Side-chain requirements of a minibinder against Kluyvera curlin

The target is a curlin from Kluyvera, a member of the protein family that builds curli fibres, and the sequence used may be only one domain of it. The binding site lies mainly on the target's C-terminal strands and their adjoining loops.

Target sequence: MADLTPDFNRRLNQGEIMKRCYLLIAILGYSCLASAGSDLAGSEFSVLDRLSRGYDMTAITGQQGNNNIAAINQSGGHSVAAISQNGEHNSALLNQNGFNNRAALAQYGRGNNASVNQSGTNNTVYLVQVGIANDADITQTGFDNTAVVIDKGRNNLTQINQTGTNRNAGVVQNSAGMAIRITQN

The starting minibinder, 63 residues long: MKKSKNEVEIRGRDDDKPLHKYEFEALTGDDDINNVFVELDEDGEVLVIIQIGNETLKIRVKA

The two are predicted to dock like this:
Amino acid sequence: MADLTPDFNRRLNQGEIMKRCYLLIAILGYSCLASAGSDLAGSEFSVLDRLSRGYDMTAITGQQGNNNIAAINQSGGHSVAAISQNGEHNSALLNQNGFNNRAALAQYGRGNNASVNQSGTNNTVYLVQVGIANDADITQTGFDNTAVVIDKGRNNLTQINQTGTNRNAGVVQNSAGMAIRITQN
Amino acid sequence: MKKSKNEVEIRGRDDDKPLHKYEFEALTGDDDINNVFVELDEDGEVLVIIQIGNETLKIRVKA
Repeated sequence: MADLTPDFNRRLNQGEIMKRCYLLIAILGYSCLASAGSDLAGSEFSVLDRLSRGYDMTAITGQQGNNNIAAINQSGGHSVAAISQNGEHNSALLNQNGFNNRAALAQYGRGNNASVNQSGTNNTVYLVQVGIANDADITQTGFDNTAVVIDKGRNNLTQINQTGTNRNAGVVQNSAGMAIRITQN
Repeated sequence: MKKSKNEVEIRGRDDDKPLHKYEFEALTGDDDINNVFVELDEDGEVLVIIQIGNETLKIRVKA
């Protein structure tokens, strides 16, 4: 598990990552809200709205359990956002500004909180929280930055701030009550 | 070429003072490697890898 490189798709993936991506899409009835100040913004991410754009911002959420909150805000083009929450009181906020930004967030358990902000082009976030009361705050500004966080603990905090081009960060936590902060400028 | 700086802080979540703090700077171009990996396991073992350009810092400690 202690893979020292962030090349997940080639080394961890076989069929497992593909299956997890499809599970993230297994959504029943709850719309992601892309807020521009209007109510019922979830309908703005309807299938018809995505098809009408042609080159596509994609926002997908899946929620199982109770009191899970997910919000996706997207501006620009060609960005992909997916949030999967399973459990109770999980919260995820994802803001994408710019082009070709990609984020996939998965929360399993109770009280996990994630905030992801991507500004620029070709920035990537993969975030998995499994456990209780784990928090993550990821900010990317620039070009071709990648952040991967896997937190399987309790009451942990992960903070990643990437500014510039081609910054890559990976964090794996199996601890309890710990905070890791990475700043790449 | 511009100066690139990587910082890694590891602390108890309720603590303001870090248990470990690492800073590493190098001059880099736009295509140069800038990687940071941190693993913290349940036994308190810490692995930090910082790569900037052709420089690599690898730290393994017990918390």

All structures and outcomes below are computed from modelled interfaces, and none is measured. In the starting model, the binder's first strand pairs through backbone hydrogen bonds with the target segment from Ala179 to Asn185, and its third strand with Asn168 to Asn174. Substitutions always refer to the binder. Each variant is built on and compared with the current lead, initially the starting design.

The binder bearing Asn6Leu, on the first strand, is predicted to outperform the starting design. Asparagine rests against target Gln184, whereas leucine only grazes Ile182, Thr183 and Gln184. The binder repositions, bringing its Val36 against target Ala169 and rearranging the contacts of its Asn34. The gain may therefore reflect better overall seating more than leucine's own contacts. This variant becomes the current lead.

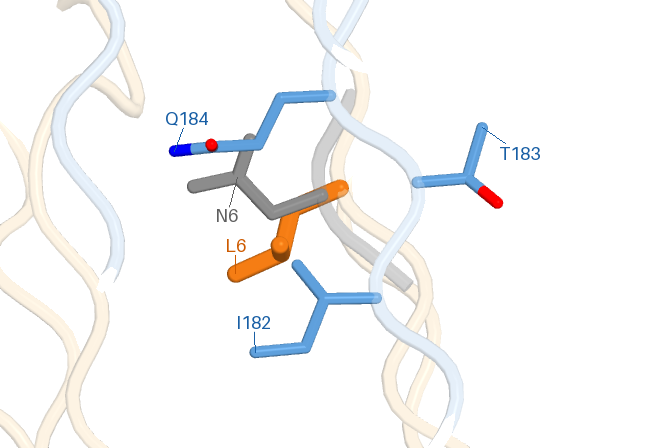
Asn6Leu beside target Ile182, Thr183 and Gln184, with the old side chain in gray, the new one in orange and target residues in blue. In every panel, a dashed line is a polar contact in that particular model; only those that persist from model to model count as bonds in the text.

For Glu7Ile with Thr56Ile, the prediction is little change in binding. Isoleucine at position 7 keeps the backbone pairing with target Thr183 but, being uncharged, loses the salt bridge to Arg181. Position 56, on the fifth strand, holds no lasting contact either way. The salt bridge appears dispensable, although a shift in the binder's placement complicates that reading.

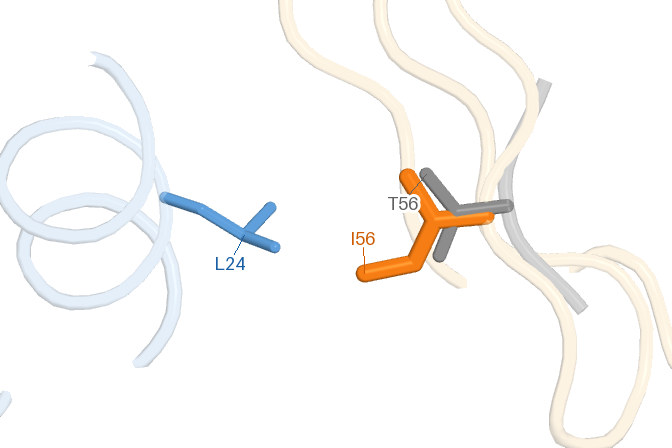
Thr56Ile with target Leu24.

Modelling Arg11Phe, on the first strand, gives essentially unaltered binding. Phenylalanine preserves the backbone bond and packing with target Ala179, and lies against Arg181 where arginine brought a like charge close. Removing that repulsion brings no evident benefit, perhaps because it is weak.

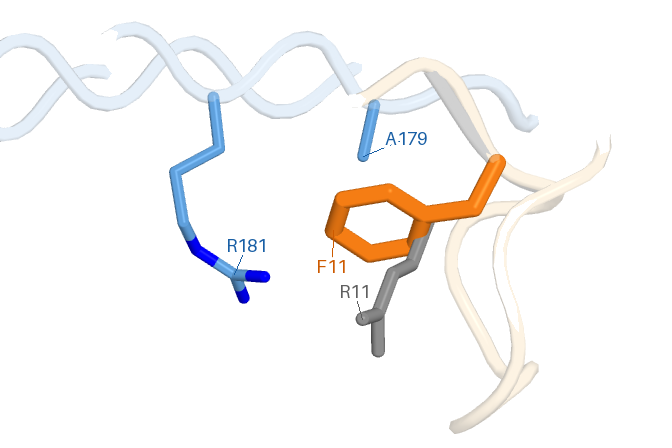
Arg11Phe with target Ala179 and Arg181.

The binder bearing Val36Tyr is predicted to fall far below the current lead. Valine, on the third strand, pairs with the backbone of target Asn168 and Gly170 and fits against Ala169, Ile182 and Gln184. With tyrosine, no reliable arrangement of the complex emerges. A plausible inference is that the ring cannot fit this confined space without disrupting the strand pairing.

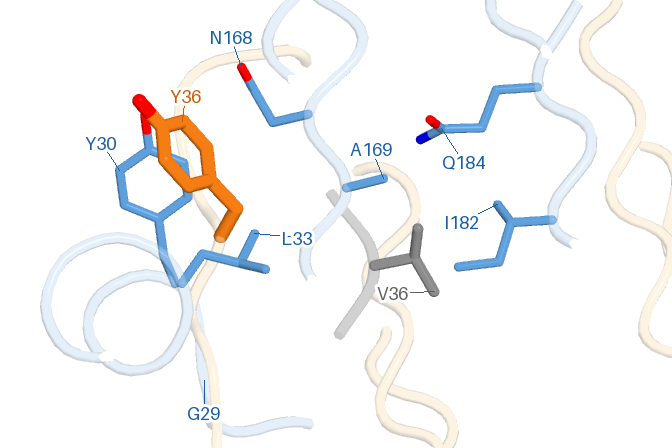
Val36Tyr overlaid on the earlier complex, with target residues including Asn168, Ala169, Ile182 and Gln184.

For Leu40Met with Thr56Val, the model suggests no real change. Methionine keeps leucine's third-strand backbone bonds to target Val172 and Asn174 and its packing against Ser175, Met178 and Ile180. Val56 only brushes target Leu12. This largely nonpolar patch around position 40 seems to accept a flexible hydrophobic side chain.

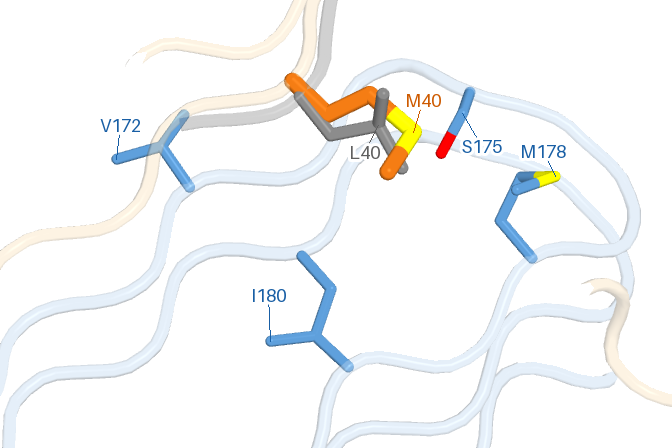
Leu40Met with target Val172, Ser175, Met178 and Ile180.

Lys5Val with Tyr22Met leaves predicted binding about where it was. Position 5 engages target Asn185 through its backbone, which valine does equally well. Position 22, on the second strand, has no persistent contact with the target before or after.

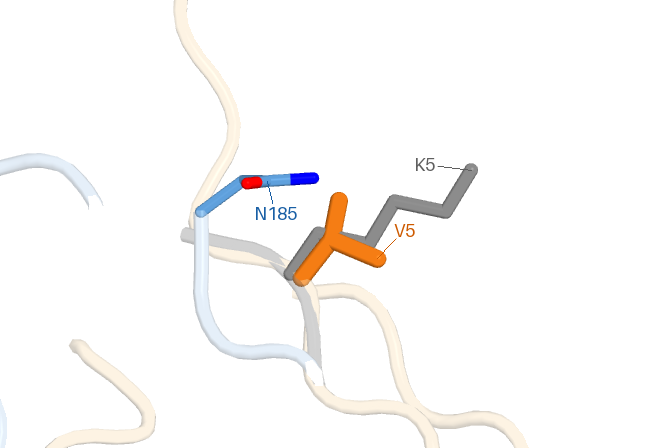
Lys5Val with target Asn185.

The binder bearing Asp31Glu is expected to perform like the current lead. This loop residue stays out of regular contact with the target, and lengthening it while keeping its charge creates no new interaction.

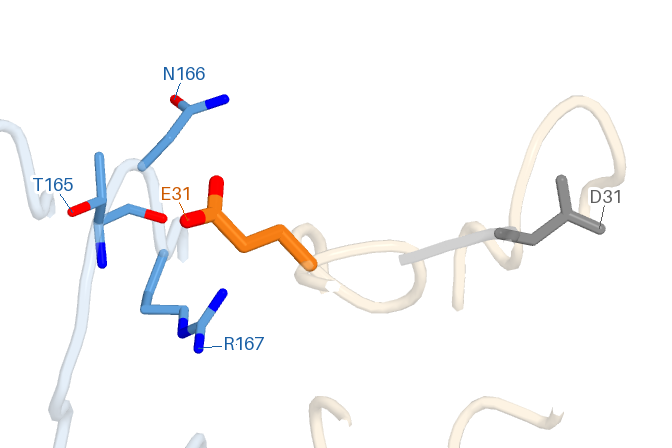
Asp31Glu with target Thr165, Asn166 and Arg167.

For Glu25Phe with Val36Tyr, the prediction is much weaker binding. The complex again cannot be modelled with confidence. Glu25, on the second strand, has no stable target contact to lose, and Val36Tyr alone suffices for a large decline. The tyrosine is thus the probable cause, and Phe25 does not rescue it.

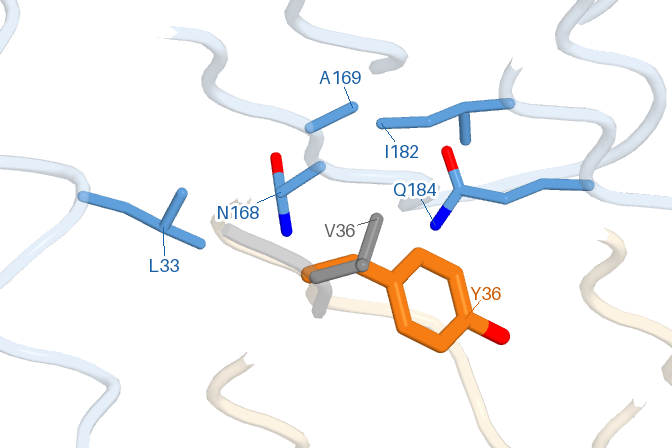
Val36Tyr overlaid on the earlier complex, with target Leu33, Asn168, Ala169, Ile182 and Gln184.

Modelling Arg11Trp returns about the same binding. Tryptophan retains the backbone bond to target Ala179, but its side chain leaves that residue and lies against Arg181. Since arginine, phenylalanine and tryptophan fare alike, the backbone probably matters most here.

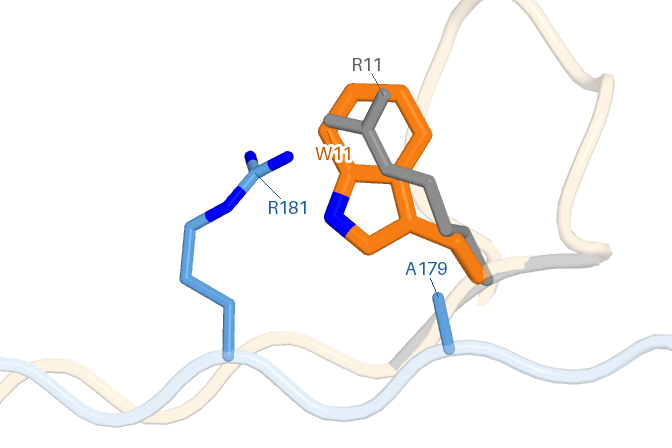
Arg11Trp with target Ala179 and Arg181.

The binder bearing Leu57Phe is predicted to match the current lead. Leucine, on the fifth strand, makes no sustained contact, and the larger ring only skims target Asn9 as the binder shifts, apparently too little to matter.

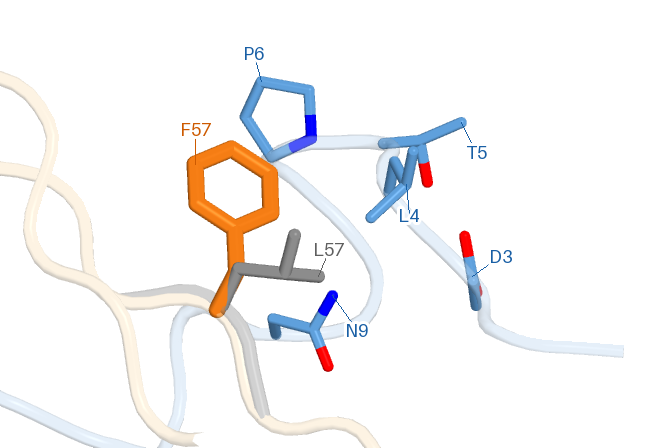
Leu57Phe with target Asp3, Leu4, Thr5, Pro6 and Asn9.

For Leu40Ile, the prediction is better binding. Isoleucine makes the same backbone bonds to target Val172 and Asn174 and meets the same Ser175, Met178 and Ile180, so the contacts do not explain the gain. One possibility is that its β-branched side chain favors the strand conformation more than leucine or methionine does. The substitution joins Asn6Leu in the current lead.

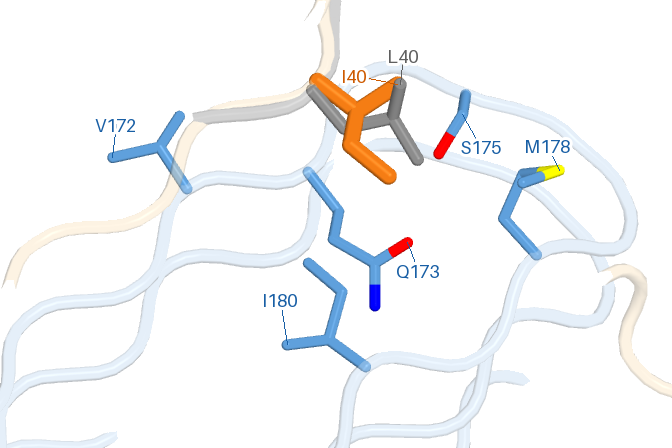
Leu40Ile with target Val172, Gln173, Ser175, Met178 and Ile180.

Modelling Asn34Gln, on the third strand, shows no appreciable effect on binding. Glutamine keeps the bonds to target Asn168 and Gln184, adds backbone pairing with Asn166 and reaches the backbone of Asn185. Its hydrogen bond to Arg167 gives way to simple packing. The longer amide seems to exchange one adequate polar network for another.

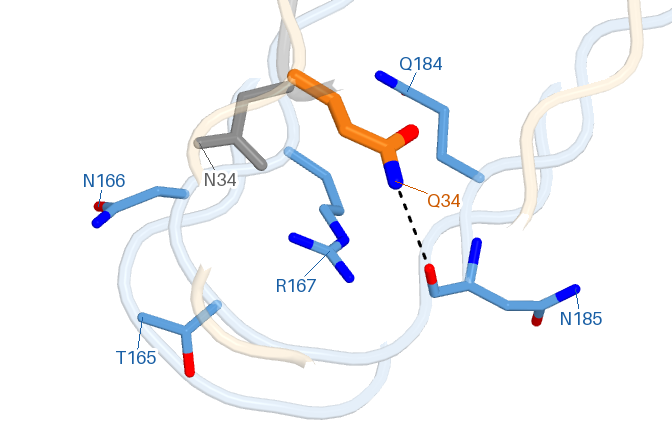
Asn34Gln with target Thr165, Asn166, Arg167, Gln184 and Asn185.

The binder bearing Lys5Arg and Ile33Pro is predicted to outperform the current lead. Arg5 keeps the backbone bond to target Asn185, while Pro33 gives up a faint contact with Gln184. Binder Leu6 now settles against target Gln184, and binder Asn34 trades its Asn166 contact and Arg167 hydrogen bond for packing against Arg167. Proline may stiffen the loop entering the third strand, but neither substitution is tested alone, so the credit cannot be assigned. Both are carried forward.

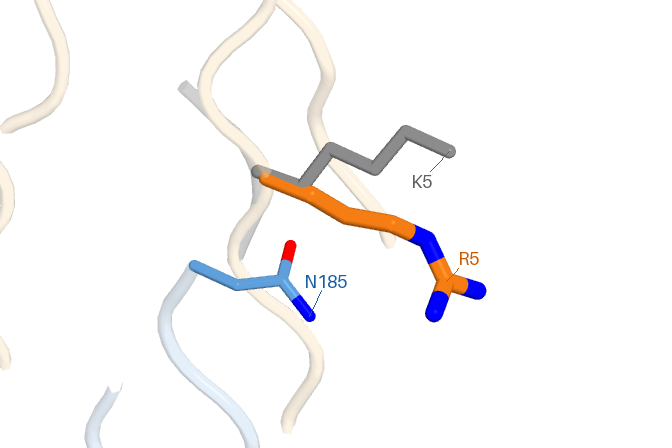
Lys5Arg with target Asn185.

For Gly12Asp with Asn34Gln, the model indicates little change. At the end of the first strand, aspartate lightly contacts target Gly177 and Met178, as glycine does, but no longer Ala179, and its charge finds no partner. Gln34 again adds bonds to target Asn166 and Asn185, without net benefit for the pair.

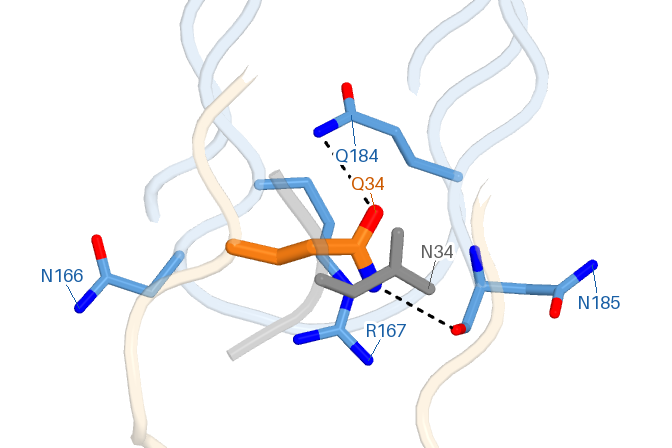
Asn34Gln, in the variant with Gly12Asp, beside target Asn166, Arg167, Gln184 and Asn185.

Asn34Gln alone, now on the lead containing Arg5 and Pro33, leaves predicted binding unaltered. Glutamine preserves the contacts with target Arg167, Asn168 and Gln184 and adds the backbone bond to Asn166. Extra hydrogen bonds need not help, possibly because polar groups must shed water to form them.

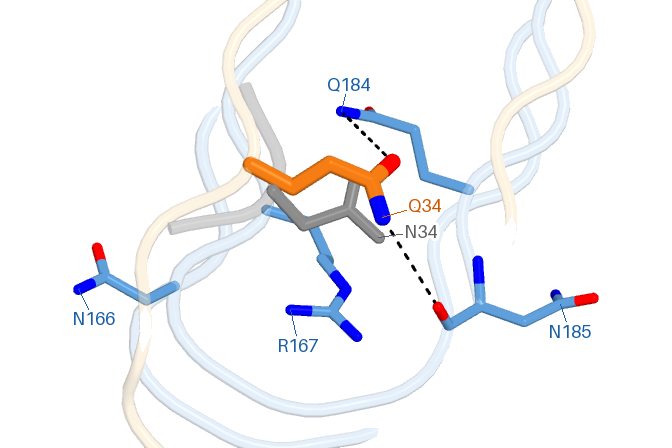
Asn34Gln alone with target Asn166, Arg167, Gln184 and Asn185.

The binder bearing Glu7Ile and Asn34Gln is expected to perform like the current lead. Ile7 again loses the salt bridge to target Arg181 while keeping its backbone bond to Thr183, and Gln34 again reaches Asn166 and Asn185. Because Asn34Gln alone is neutral, this strengthens the inference that Glu7's charge contributes little.

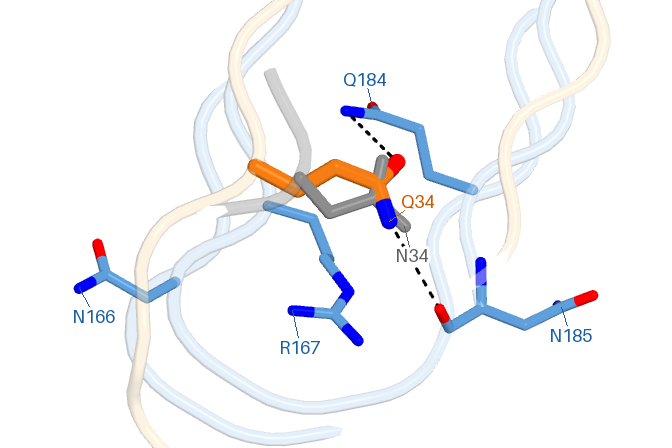
Asn34Gln, in the variant with Glu7Ile, beside target Asn166, Arg167, Gln184 and Asn185.

For Gln51Asn with Asn54Gly, the prediction is no meaningful change. Gln51, on the fourth strand, lies against Gln14 in a target helix, while the shorter asparagine makes only glancing contact with Gln14 and Ile17. Loop position 54 has no regular partner in either form. This helix contact therefore appears peripheral.

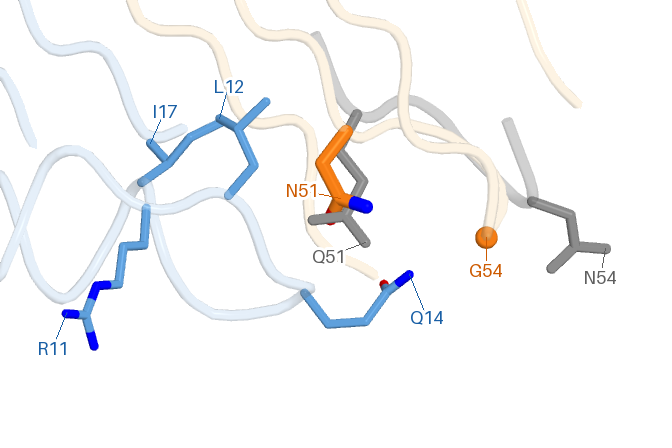
Gln51Asn and Asn54Gly with target Arg11, Leu12, Gln14 and Ile17.

The best design overall carries Lys5Arg, Asn6Leu, Ile33Pro and Leu40Ile. It is predicted to bind far better than the starting design, and its interface is modelled with confidence.

Final sequence: MKKSRLEVEIRGRDDDKPLHKYEFEALTGDDDPNNVFVEIDEDGEVLVIIQIGNETLKIRVKA

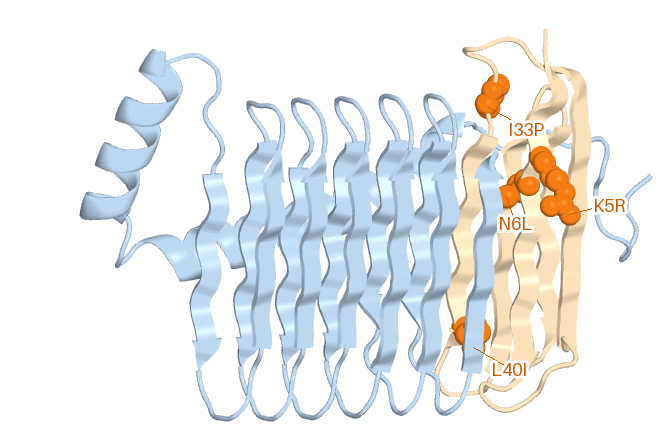
The final complex, with the target in pale blue, the binder in pale orange and side chains that differ from the start as orange spheres.

Taken together, the predictions favor a binder that pairs its backbone with both C-terminal target strands, through positions 5, 7, 9 and 11 on one side and 34, 36, 38 and 40 on the other. They favor compact hydrophobic side chains facing target Ala169, Met178, Ile180 and Ile182, with valine at 36 and isoleucine over leucine at 40. Leucine is preferred to asparagine at position 6, beside target Gln184, and Arg5 with Pro33 is supported as a pair. Position 34 accepts either amide, while positions 7 and 11 tolerate the hydrophobic replacements tried.

Several other binder residues contribute to the modelled interface but are never varied, so their requirements remain untested. Val38 meets target Ile180 and Ile182, Phe37 covers Gly170 and Val172, Glu9 forms a salt bridge with Arg181, and Arg13 forms another with Asp135 amid a network of hydrogen bonds. The changes tried at the periphery offer little predicted gain. The clearest thing to avoid is tyrosine, and by inference any similarly bulky side chain, at position 36.